# Side-chain choices in an antibody against an Asgard Roadblock/LAMTOR2 protein

A site that mixes hydrophobic and charged residues poses a double problem: a binder must cover the oily surface while replacing the water that it strips from polar groups. The target here, a Roadblock/LAMTOR2 domain-containing protein from the Asgard group, presented such a site across a helix, nearby loops and its C-terminal tail. All structures and outcomes below were computed, and remain plausible but untested predictions.

Target sequence: MCFSYSSIKLDTEDVKLINRNIFQATLKKLQQFEGVKGVIVTNIEGLPISSTYETEQTEKIAAHITSLVGKCKNVVGSLKKDENDKMSFITITTGEGEILVAPEDEYILIVQKDHGVQIF

Starting antibody Fv: VH: QVQLVQSGAEVKKPGSSVKVSCKASGYTFTDYNMSWVRQAPGQGLEYLGIILTFLGLPNYNEKFKGRVTITADKSTSTAYMELSSLRSEDTAVYYCARYNLLGSTGSVGLDVWGQGTMVTVSS VL: DVVMTQSPLSLPVTLGQPASISCRSSQSLQNSKGIYRLYWFQQRPGQSPRRLIYKASNRDSGVPDRFSGSGSGTDFTLKISRVEAEDVGVYYCMQIFYNPLTFGQGTKLEIK

The predicted pose of the binder on its target:
């Protein structure tokens, strides 16, 4: 049995705290962008990690977006011809603005913004 | 003083890859995004993509999706753009440009540009 | 993609005379508050682009007041009230309202 020299055991709560601080700083910066109305970060299962909205609104948005991401992944999976092709973004456009959803490997980023705001 | 300093010129063969660096100084790197723009000889400007530096999240022009990779190293305040499967038409000067999204006070957009990196693709 | 069309593409001008460059977008660059995401850049020979005008009409820091931008919706104009020798170069409009960001073809300003 080999012991790795780079193996440093971190408590699961310490890892979660570190990620939460990074996401809170991120939300603070995104909220300063011109035309950003709000930002939510969830884990991959849709549990909110950080949000610029009140708790009740955060839970409603996160639940609906998480369900949408799941359905979009199923549709993309049924249509794709390349197993390595991955869904990058979901954009929901309304008369008042847009909702950008970025389902990353370990989190989902949700941004509500005005039209004509290019965050990334 | 705000400055973007890019890596030196490169000569590449078709089918290879190039990775251009852009080192930022004079400001807080993670407060701004970084975009990449190229200019073929005698031609206009073409947007490649952008990175949200504090999350490392890129977004690419669809034209280059699959060939371009944009990354950022927060510890060195350096952004990178890698273009793979190079063709002769990829010969261009490649620029990094800082993308300011802050505030209603009006410096939003590509406000600071690097000096450019000439990439020549020839056999 | 939103197409940005500049006119003219070549602009010979006598020193001290005014110059005007047109930029038309294929879609409106105006949000509900009238704020335009249209920008002008100057590229002098052998140099990187330099921002001149942001949000259609606001001069960037250090840009001489002989440069002005105007326009709305889809039609935008960059004006130089009195062309000087240092103004030689290529001028680009750019929009950041729609993804991807797009530039006009450029207008080459020369002293005749």
């Amino acid at each position: 049995m080999c012991f790795s020299y780079s193996s440093i055991k971190l408590d699961t709560e310490d890892v979660k705290l570190i990620n939460r601080n990074i996401f809170q700083a991120t939300l603070k910066k995104l909220q300063q962008f011109e035309g950003v109305k709000g930002v939510i970060v969830t884990n991959i299962e849709g549990l909110p990690i950080s949000s610029t909205y009140e708790t009740e609104q955060t839970e409603k948005i996160a639940a609906h977006i998480t369900s949408l991401v799941g359905k979009c992944k199923n549709v993309v999976g049924s249509l794709k011809k390349d197993e390595n092709d991955k869904m990058s973004f979901i954009t929901i456009t309304t008369g008042e603005g847009e909702i950008l959803v970025a389902p990353e490997d370990e989190y989902i980023l949700i941004v509500q913004k005005d039209h004509g705001v290019q965050i990334f | 003083q705000v400055q973007l300093v890019q890596s030196g010129a490169e000569v590449k063969k078709p089918g290879s890859s190039v990775k251009v660096s852009c080192k930022a100084s004079g400001y807080t790197f993670t407060d701004y995004n970084m975009s990449w723009v190229r200019q073929a000889p005698g031609q206009g400007l073409e947007y490649l993509g952008i990175i949200l530096t504090f999350l490392g999240l890129p977004n690419y022009n669809e034209k280059f999706k699959g060939r371009v990779t944009i990354t950022a190293d927060k510890s060195t305040s350096t952004a990178y753009m890698e273009l793979s499967s190079l063709r002769s038409e990829d010969t261009a000067v490649y620029y990094c440009a800082r993308y300011n999204l802050l505030g209603s006070t009006g410096s939003v957009g590509l406000d600071v540009w690097g000096q450019g990196t000439m990439v020549t693709v020839s056999s | 993609d939103v197409v940005m069309t500049q006119s003219p593409l070549s602009l010979p001008v006598t020193l001290g005379q005014p110059a005007s460059i047109s930029c038309r977008s294929s879609q409106s660059l105006q949000n509900s508050k009238g704020i335009y995401r249209l920008y002008w850049f100057q590229q002098r020979p052998g140099q990187s682009p330099r921002r001149l005008i942001y949000k259609a009409s606001n001069r960037d820091s250090g840009v001489p007041d002989r440069f002005s931008g105007s326009g709305s919706g889809t039609d935008f104009t960059l004006k130089i009230s009195r062309v000087e020798a240092e103004d030689v170069g290529v001028y680009y409009c750019m929009q950041i309202f729609y993804n991807p960001l797009t530039f006009g073809q450029g207008t080459k300003l020369e002293i005749k």

The prefixes H: and L: mark the antibody's heavy and light chains, each numbered sequentially; target residues have no prefix. Each candidate was made from the best design so far, called the reference, and its substitutions were carried forward only if it outperformed that design.

## Candidate 1: N to L at position H:59, F to L at position L:97

Leucine replaced both H:N59, which touched F89 and F120 and hydrogen-bonded to the F120 backbone, and L:F97, which lay against H115 and G116 and bonded through its backbone to Q118.

Predicted affinity was far lower, and no reliable complex emerged. Losing either the amide or the aromatic ring could have been responsible.

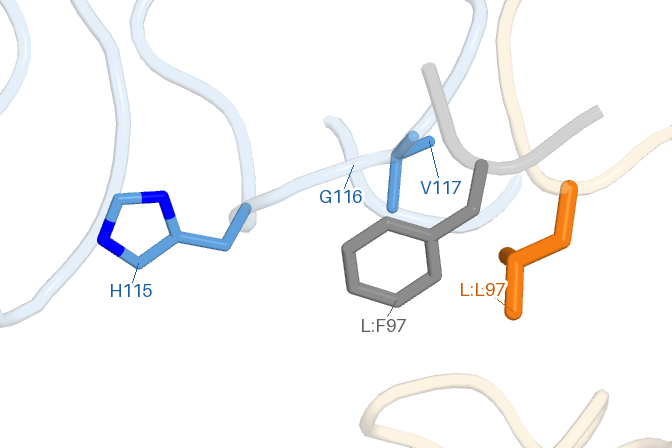
F to L at position L:97 beside H115, G116 and V117, with the old side chain gray, the new one orange and target residues blue. The close-ups each come from a single predicted structure, whose polar contacts are dashed; some don't hold up in repeat predictions, and the text doesn't count them.

## Candidate 2: L to V at position H:57

H:L57, which rested against E104 and F120, was shortened to valine.

The candidate greatly underperformed in silico and could not be placed with confidence. Valine is also hydrophobic, but its shorter, beta-branched side chain probably lacked the necessary reach.

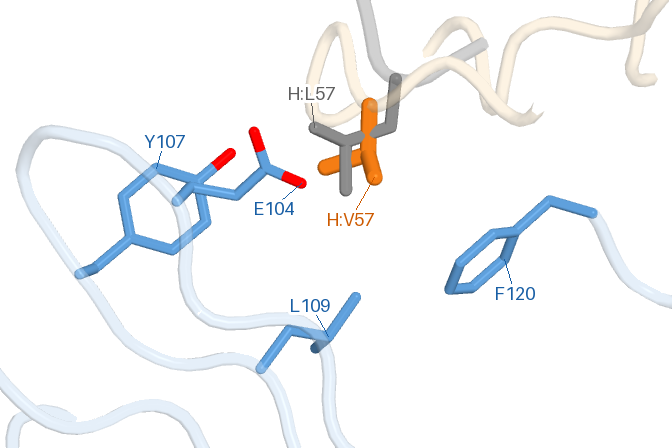
L to V at position H:57, near E104, Y107, L109 and F120.

## Candidate 3: G to Q at position H:103, F to Y at position L:97, L to V at position L:101

H:G103 only grazed Q32 and E34. L:F97 met H115, G116 and, through its backbone, Q118, which L:L101 also touched.

This combination outperformed the reference in silico and replaced it. H:Q103 lay along Q32 and E34 and hydrogen-bonded to the backbones of Q31 and Q32. L:Y97 kept the ring contacts without the Q118 bond, while L:V101 had no lasting partner. The glutamine's bonds may have outweighed these losses, although its effect was not isolated.

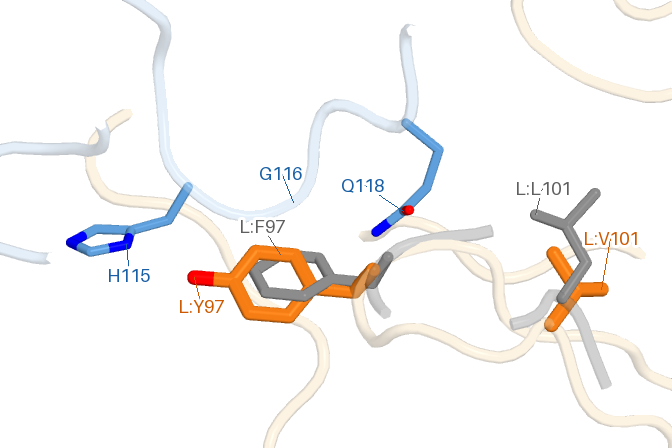
F to Y at position L:97 and L to V at position L:101, with H115, G116 and Q118.

## Candidate 4: L to I at position H:101, L to V at position H:102, R to N at position L:37

H:L101 contacted F33 and I119 and shared a backbone hydrogen bond with E34, while H:L102 touched Q32 and F33. L:R37 formed a salt bridge with E34 and bonded to the G116 backbone.

Predicted affinity fell sharply, leaving the binding mode uncertain. Beta-branching beside F33 or removal of the arginine may have disturbed the fit.

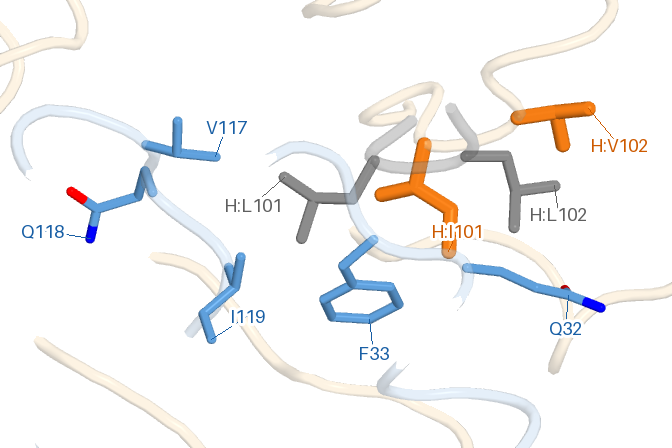
L to I at position H:101 and L to V at position H:102, near Q32, F33 and I119.

## Candidate 5: L to H at position H:57, N to Q at position H:59, N to L at position L:99

H:L57 touched E104 and F120, H:N59 touched F89 and bonded to the F120 backbone, and L:N99 brushed Q118.

In silico, the candidate underperformed by a wide margin. No dependable geometry was available, but a more polar residue and a longer amide might both have fitted poorly around F120.

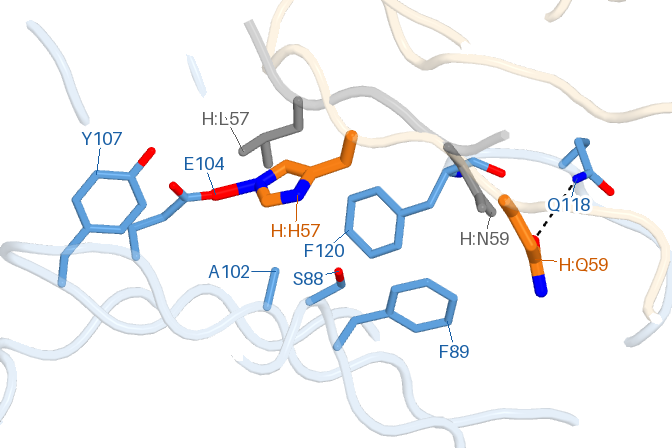
L to H at position H:57 and N to Q at position H:59, near F89, E104 and F120.

## Candidate 6: F to I at position H:54, N to D at position H:59, L to H at position H:102

H:F54 covered A25, T26 and K29 on the helix. H:N59 met F89 and F120, and H:L102 met Q32 and F33.

The result was much lower predicted affinity, without a credible bound structure. Possible causes included reduced helix coverage and the cost of burying charged or polar groups against phenylalanines.

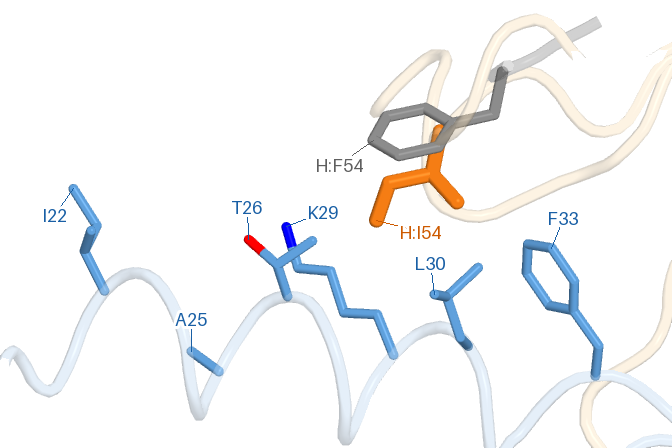
F to I at position H:54, facing A25, T26 and K29.

## Candidate 7: I to Y at position H:50

Tyrosine replaced H:I50, which sat against F120.

This substitution alone made predicted affinity far lower. The arrangement of the complex was unresolved, but the bulky ring plausibly crowded the target's tail.

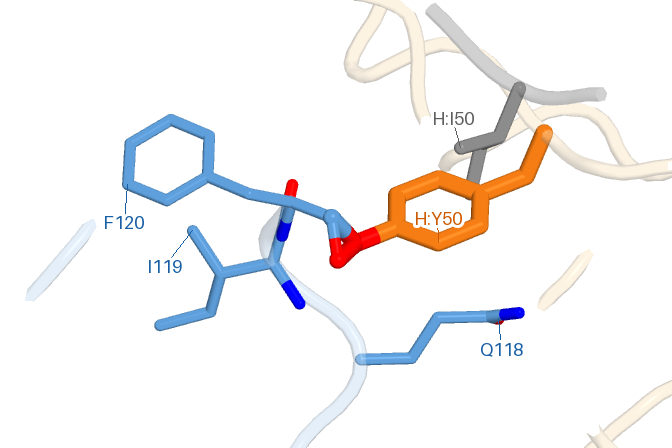
I to Y at position H:50, beside Q118, I119 and F120.

## Candidate 8: L to Y at position H:101, L to A at position H:102, K to N at position L:33

H:L101 and H:L102 lay against F33, also reaching I119 and Q32 respectively. L:K33 formed a salt bridge with D114.

The candidate underperformed heavily in silico, and its contacts could not be assigned. Enlarging one leucine and truncating the other may have spoiled the fit around F33, though the lost charge could also have mattered.

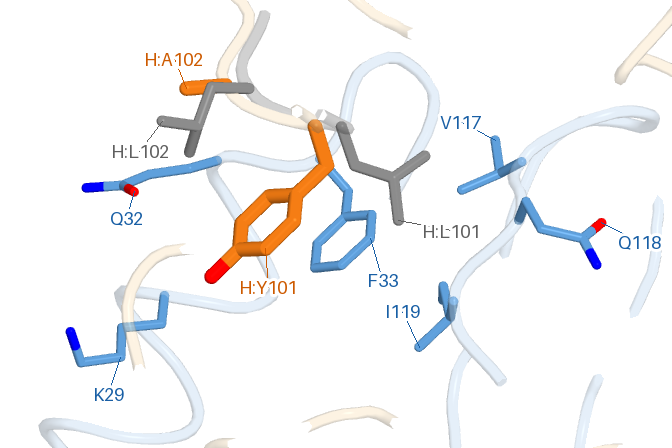
L to Y at position H:101 and L to A at position H:102, near Q32, F33 and I119.

## Candidate 9: Y to F at position L:97

L:Y97, resting on H115 and G116, lost its hydroxyl and returned to phenylalanine.

Predicted affinity was higher, and this became the reference. The backbone bond to Q118 returned, L:N31 touched H115 and bonded to its backbone, and L:K33 settled against D114. The hydroxyl had probably hindered the seating of the tail. By implication, candidate 3 owed its advantage to H:Q103, L:V101 or both.

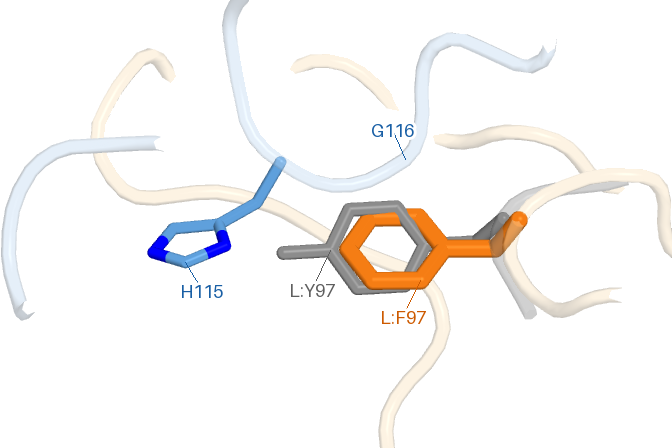
Y to F at position L:97, beside H115 and G116.

## Candidate 10: F to Y at position H:54, L to H at position H:102

In this reference, H:F54 contacted T26 and K29, and H:L102 contacted Q32 and F33.

The pair greatly underperformed in silico. H:Y54 additionally reached I22 and A25, whereas H:H102 left F33 and merely skimmed Q32. Elsewhere, H:L55 gained contact with F23 and H:Q103 with F33, but H:L52 lost F33 and L:N31 no longer lay against H115. Broader helix contact apparently failed to offset poorer leucine coverage of F33, although neither substitution was tested alone.

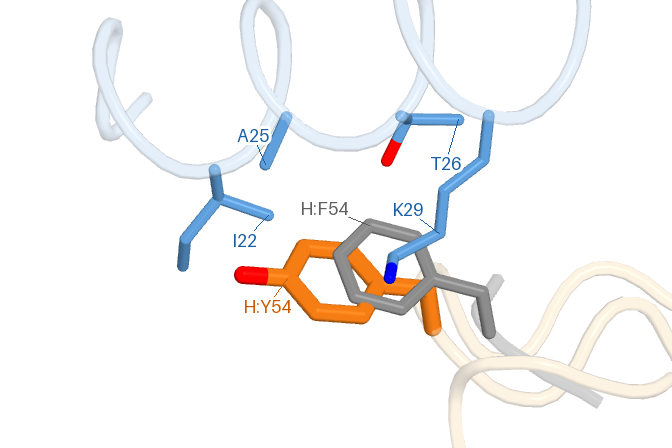
F to Y at position H:54, with I22, A25, T26 and K29.

## Candidate 11: D to S at position H:31, L to T at position H:52, N to F at position H:59

H:D31 paired with the charge of K29, H:L52 bridged F33 and F120, and H:N59 bonded to the F120 backbone beside F89.

Predicted affinity dropped far below that of the reference, with no well-defined complex. The candidate had given up a charge, hydrophobic surface and an amide, any of which might have been needed.

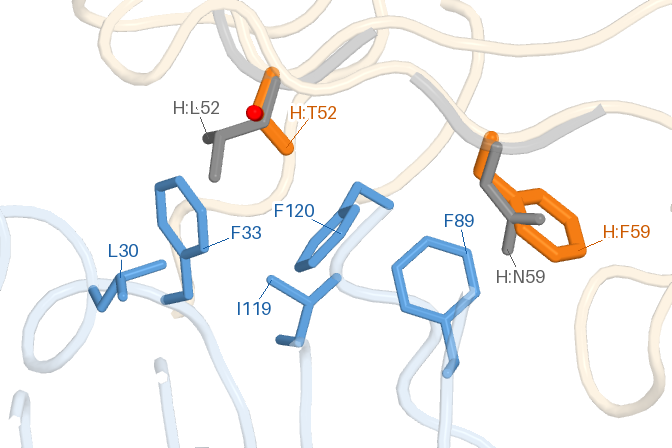
N to F at position H:59 and L to T at position H:52, overlaid on the reference pose near F33, F89 and F120.

## Candidate 12: F to Y at position H:54, Y to T at position H:99

H:F54 lay on T26 and K29, while H:Y99 made only marginal contact with Q118.

This candidate also underperformed severely in silico and yielded no trustworthy structure. The earlier contacts did not explain why; the added hydroxyl may have been unfavorable, or H:Y99 may have supported its own loop.

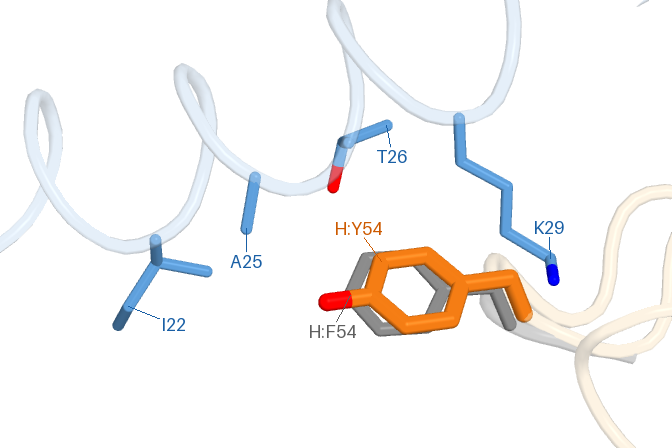
F to Y at position H:54, near I22, A25, T26 and K29.

## Candidate 13: F to W at position L:97

Tryptophan replaced L:F97, which covered H115 and G116 and bonded through its backbone to Q118.

Predicted affinity was lower. L:W97 kept the ring contacts, but its backbone bonded to that of G116 instead. Although H:Y99 now leaned on Q118, L:N31 lost H115 and L:K33 no longer nestled against D114. Like tyrosine, tryptophan seemed too large to seat the tail as well as phenylalanine did.

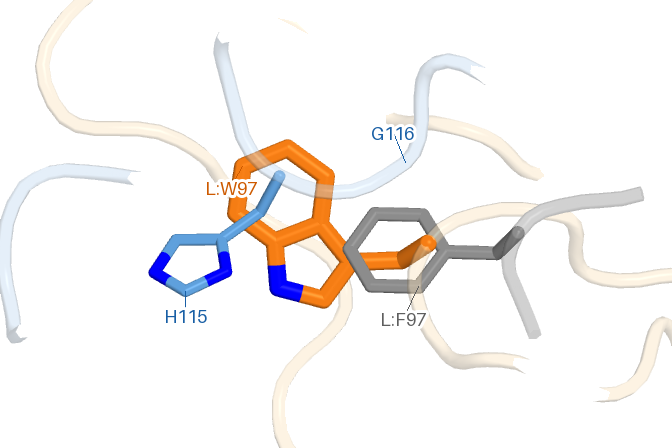
F to W at position L:97, beside H115 and G116.

## Candidate 14: N to L at position H:33, R to Y at position L:37

H:N33 hydrogen-bonded to the I119 backbone. L:R37 paired with the charge of E34 and bonded to the G116 backbone.

The candidate outperformed the reference in silico, and both substitutions were kept. H:L33 fitted against F33 and I119, while L:Y37 hydrogen-bonded to E34 and touched E34 and V117. H:I50 shifted from F120 to Q118, H:N59 gained a bond to Q118, and L:N31 lost H115. Added hydrophobic burial, with E34 still given a polar partner, probably explained the joint gain.

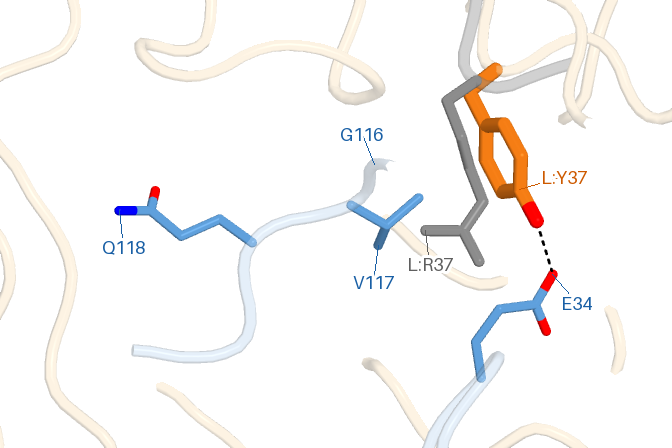
R to Y at position L:37, with E34, G116, V117 and Q118.

## Candidate 15: L to F at position H:57, N to F at position H:59, Y to K at position L:37

H:L57 touched E104 and F120, and H:N59 lay against F89 and F120 while bonding to Q118. L:Y37 engaged E34 and V117.

Much lower predicted affinity followed, and no convincing pose was found. The new rings may have crowded F120, and lysine, despite complementing the charge of E34, lacked tyrosine's flat surface.

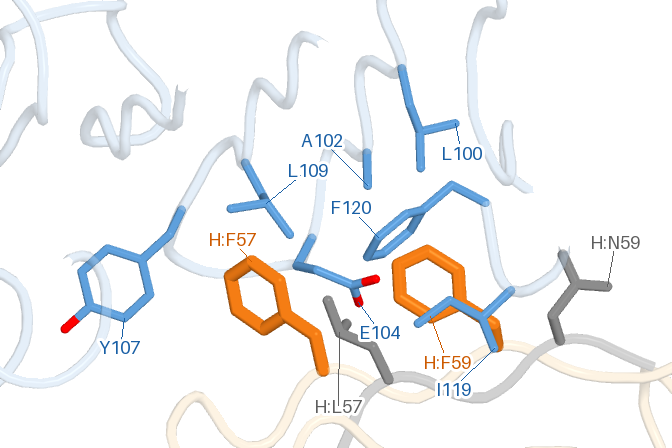
N to F at position H:59 and L to F at position H:57, near E104, I119 and F120.

## What the predictions favored

Candidate 14 was the best design overall, with far higher predicted affinity than the start. It carried N to L at position H:33, G to Q at position H:103, R to Y at position L:37 and L to V at position L:101.

Final antibody Fv: VH: QVQLVQSGAEVKKPGSSVKVSCKASGYTFTDYLMSWVRQAPGQGLEYLGIILTFLGLPNYNEKFKGRVTITADKSTSTAYMELSSLRSEDTAVYYCARYNLLQSTGSVGLDVWGQGTMVTVSS VL: DVVMTQSPLSLPVTLGQPASISCRSSQSLQNSKGIYYLYWFQQRPGQSPRRLIYKASNRDSGVPDRFSGSGSGTDFTLKISRVEAEDVGVYYCMQIFYNPVTFGQGTKLEIK

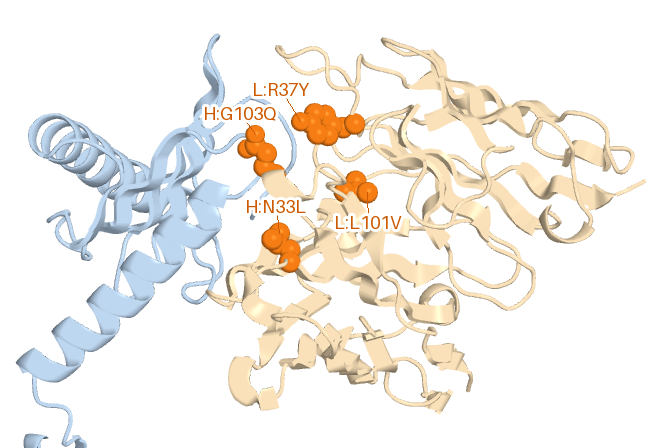
The final complex, with the target pale blue, the binder pale orange and side chains that differ from the start as orange spheres.

The predictions favored a leucine-rich center, with H:L33, H:L52, H:L57, H:L101 and H:L102 surrounding F33, I119 and F120. Phenylalanines flanked it, H:F54 on the helix and L:F97 on H115 and G116. Polar target groups had matching partners: H:D31 for K29, L:K33 for D114, L:Y37 and L:K55 for E34, and H:Y47, H:N59 and L:N99 for Q118. H:Q103 added a backbone bond to Q32.

Single substitutions showed most clearly what the predictions disfavored: the shorter valine at H:57, a bulky tyrosine at H:50, and rings larger than phenylalanine at L:97. Every candidate that replaced H:F54, H:N59, H:L101 or H:L102 also greatly underperformed in silico, though always with other substitutions present. The cautious choice was therefore to keep that ring, that small amide and those leucines.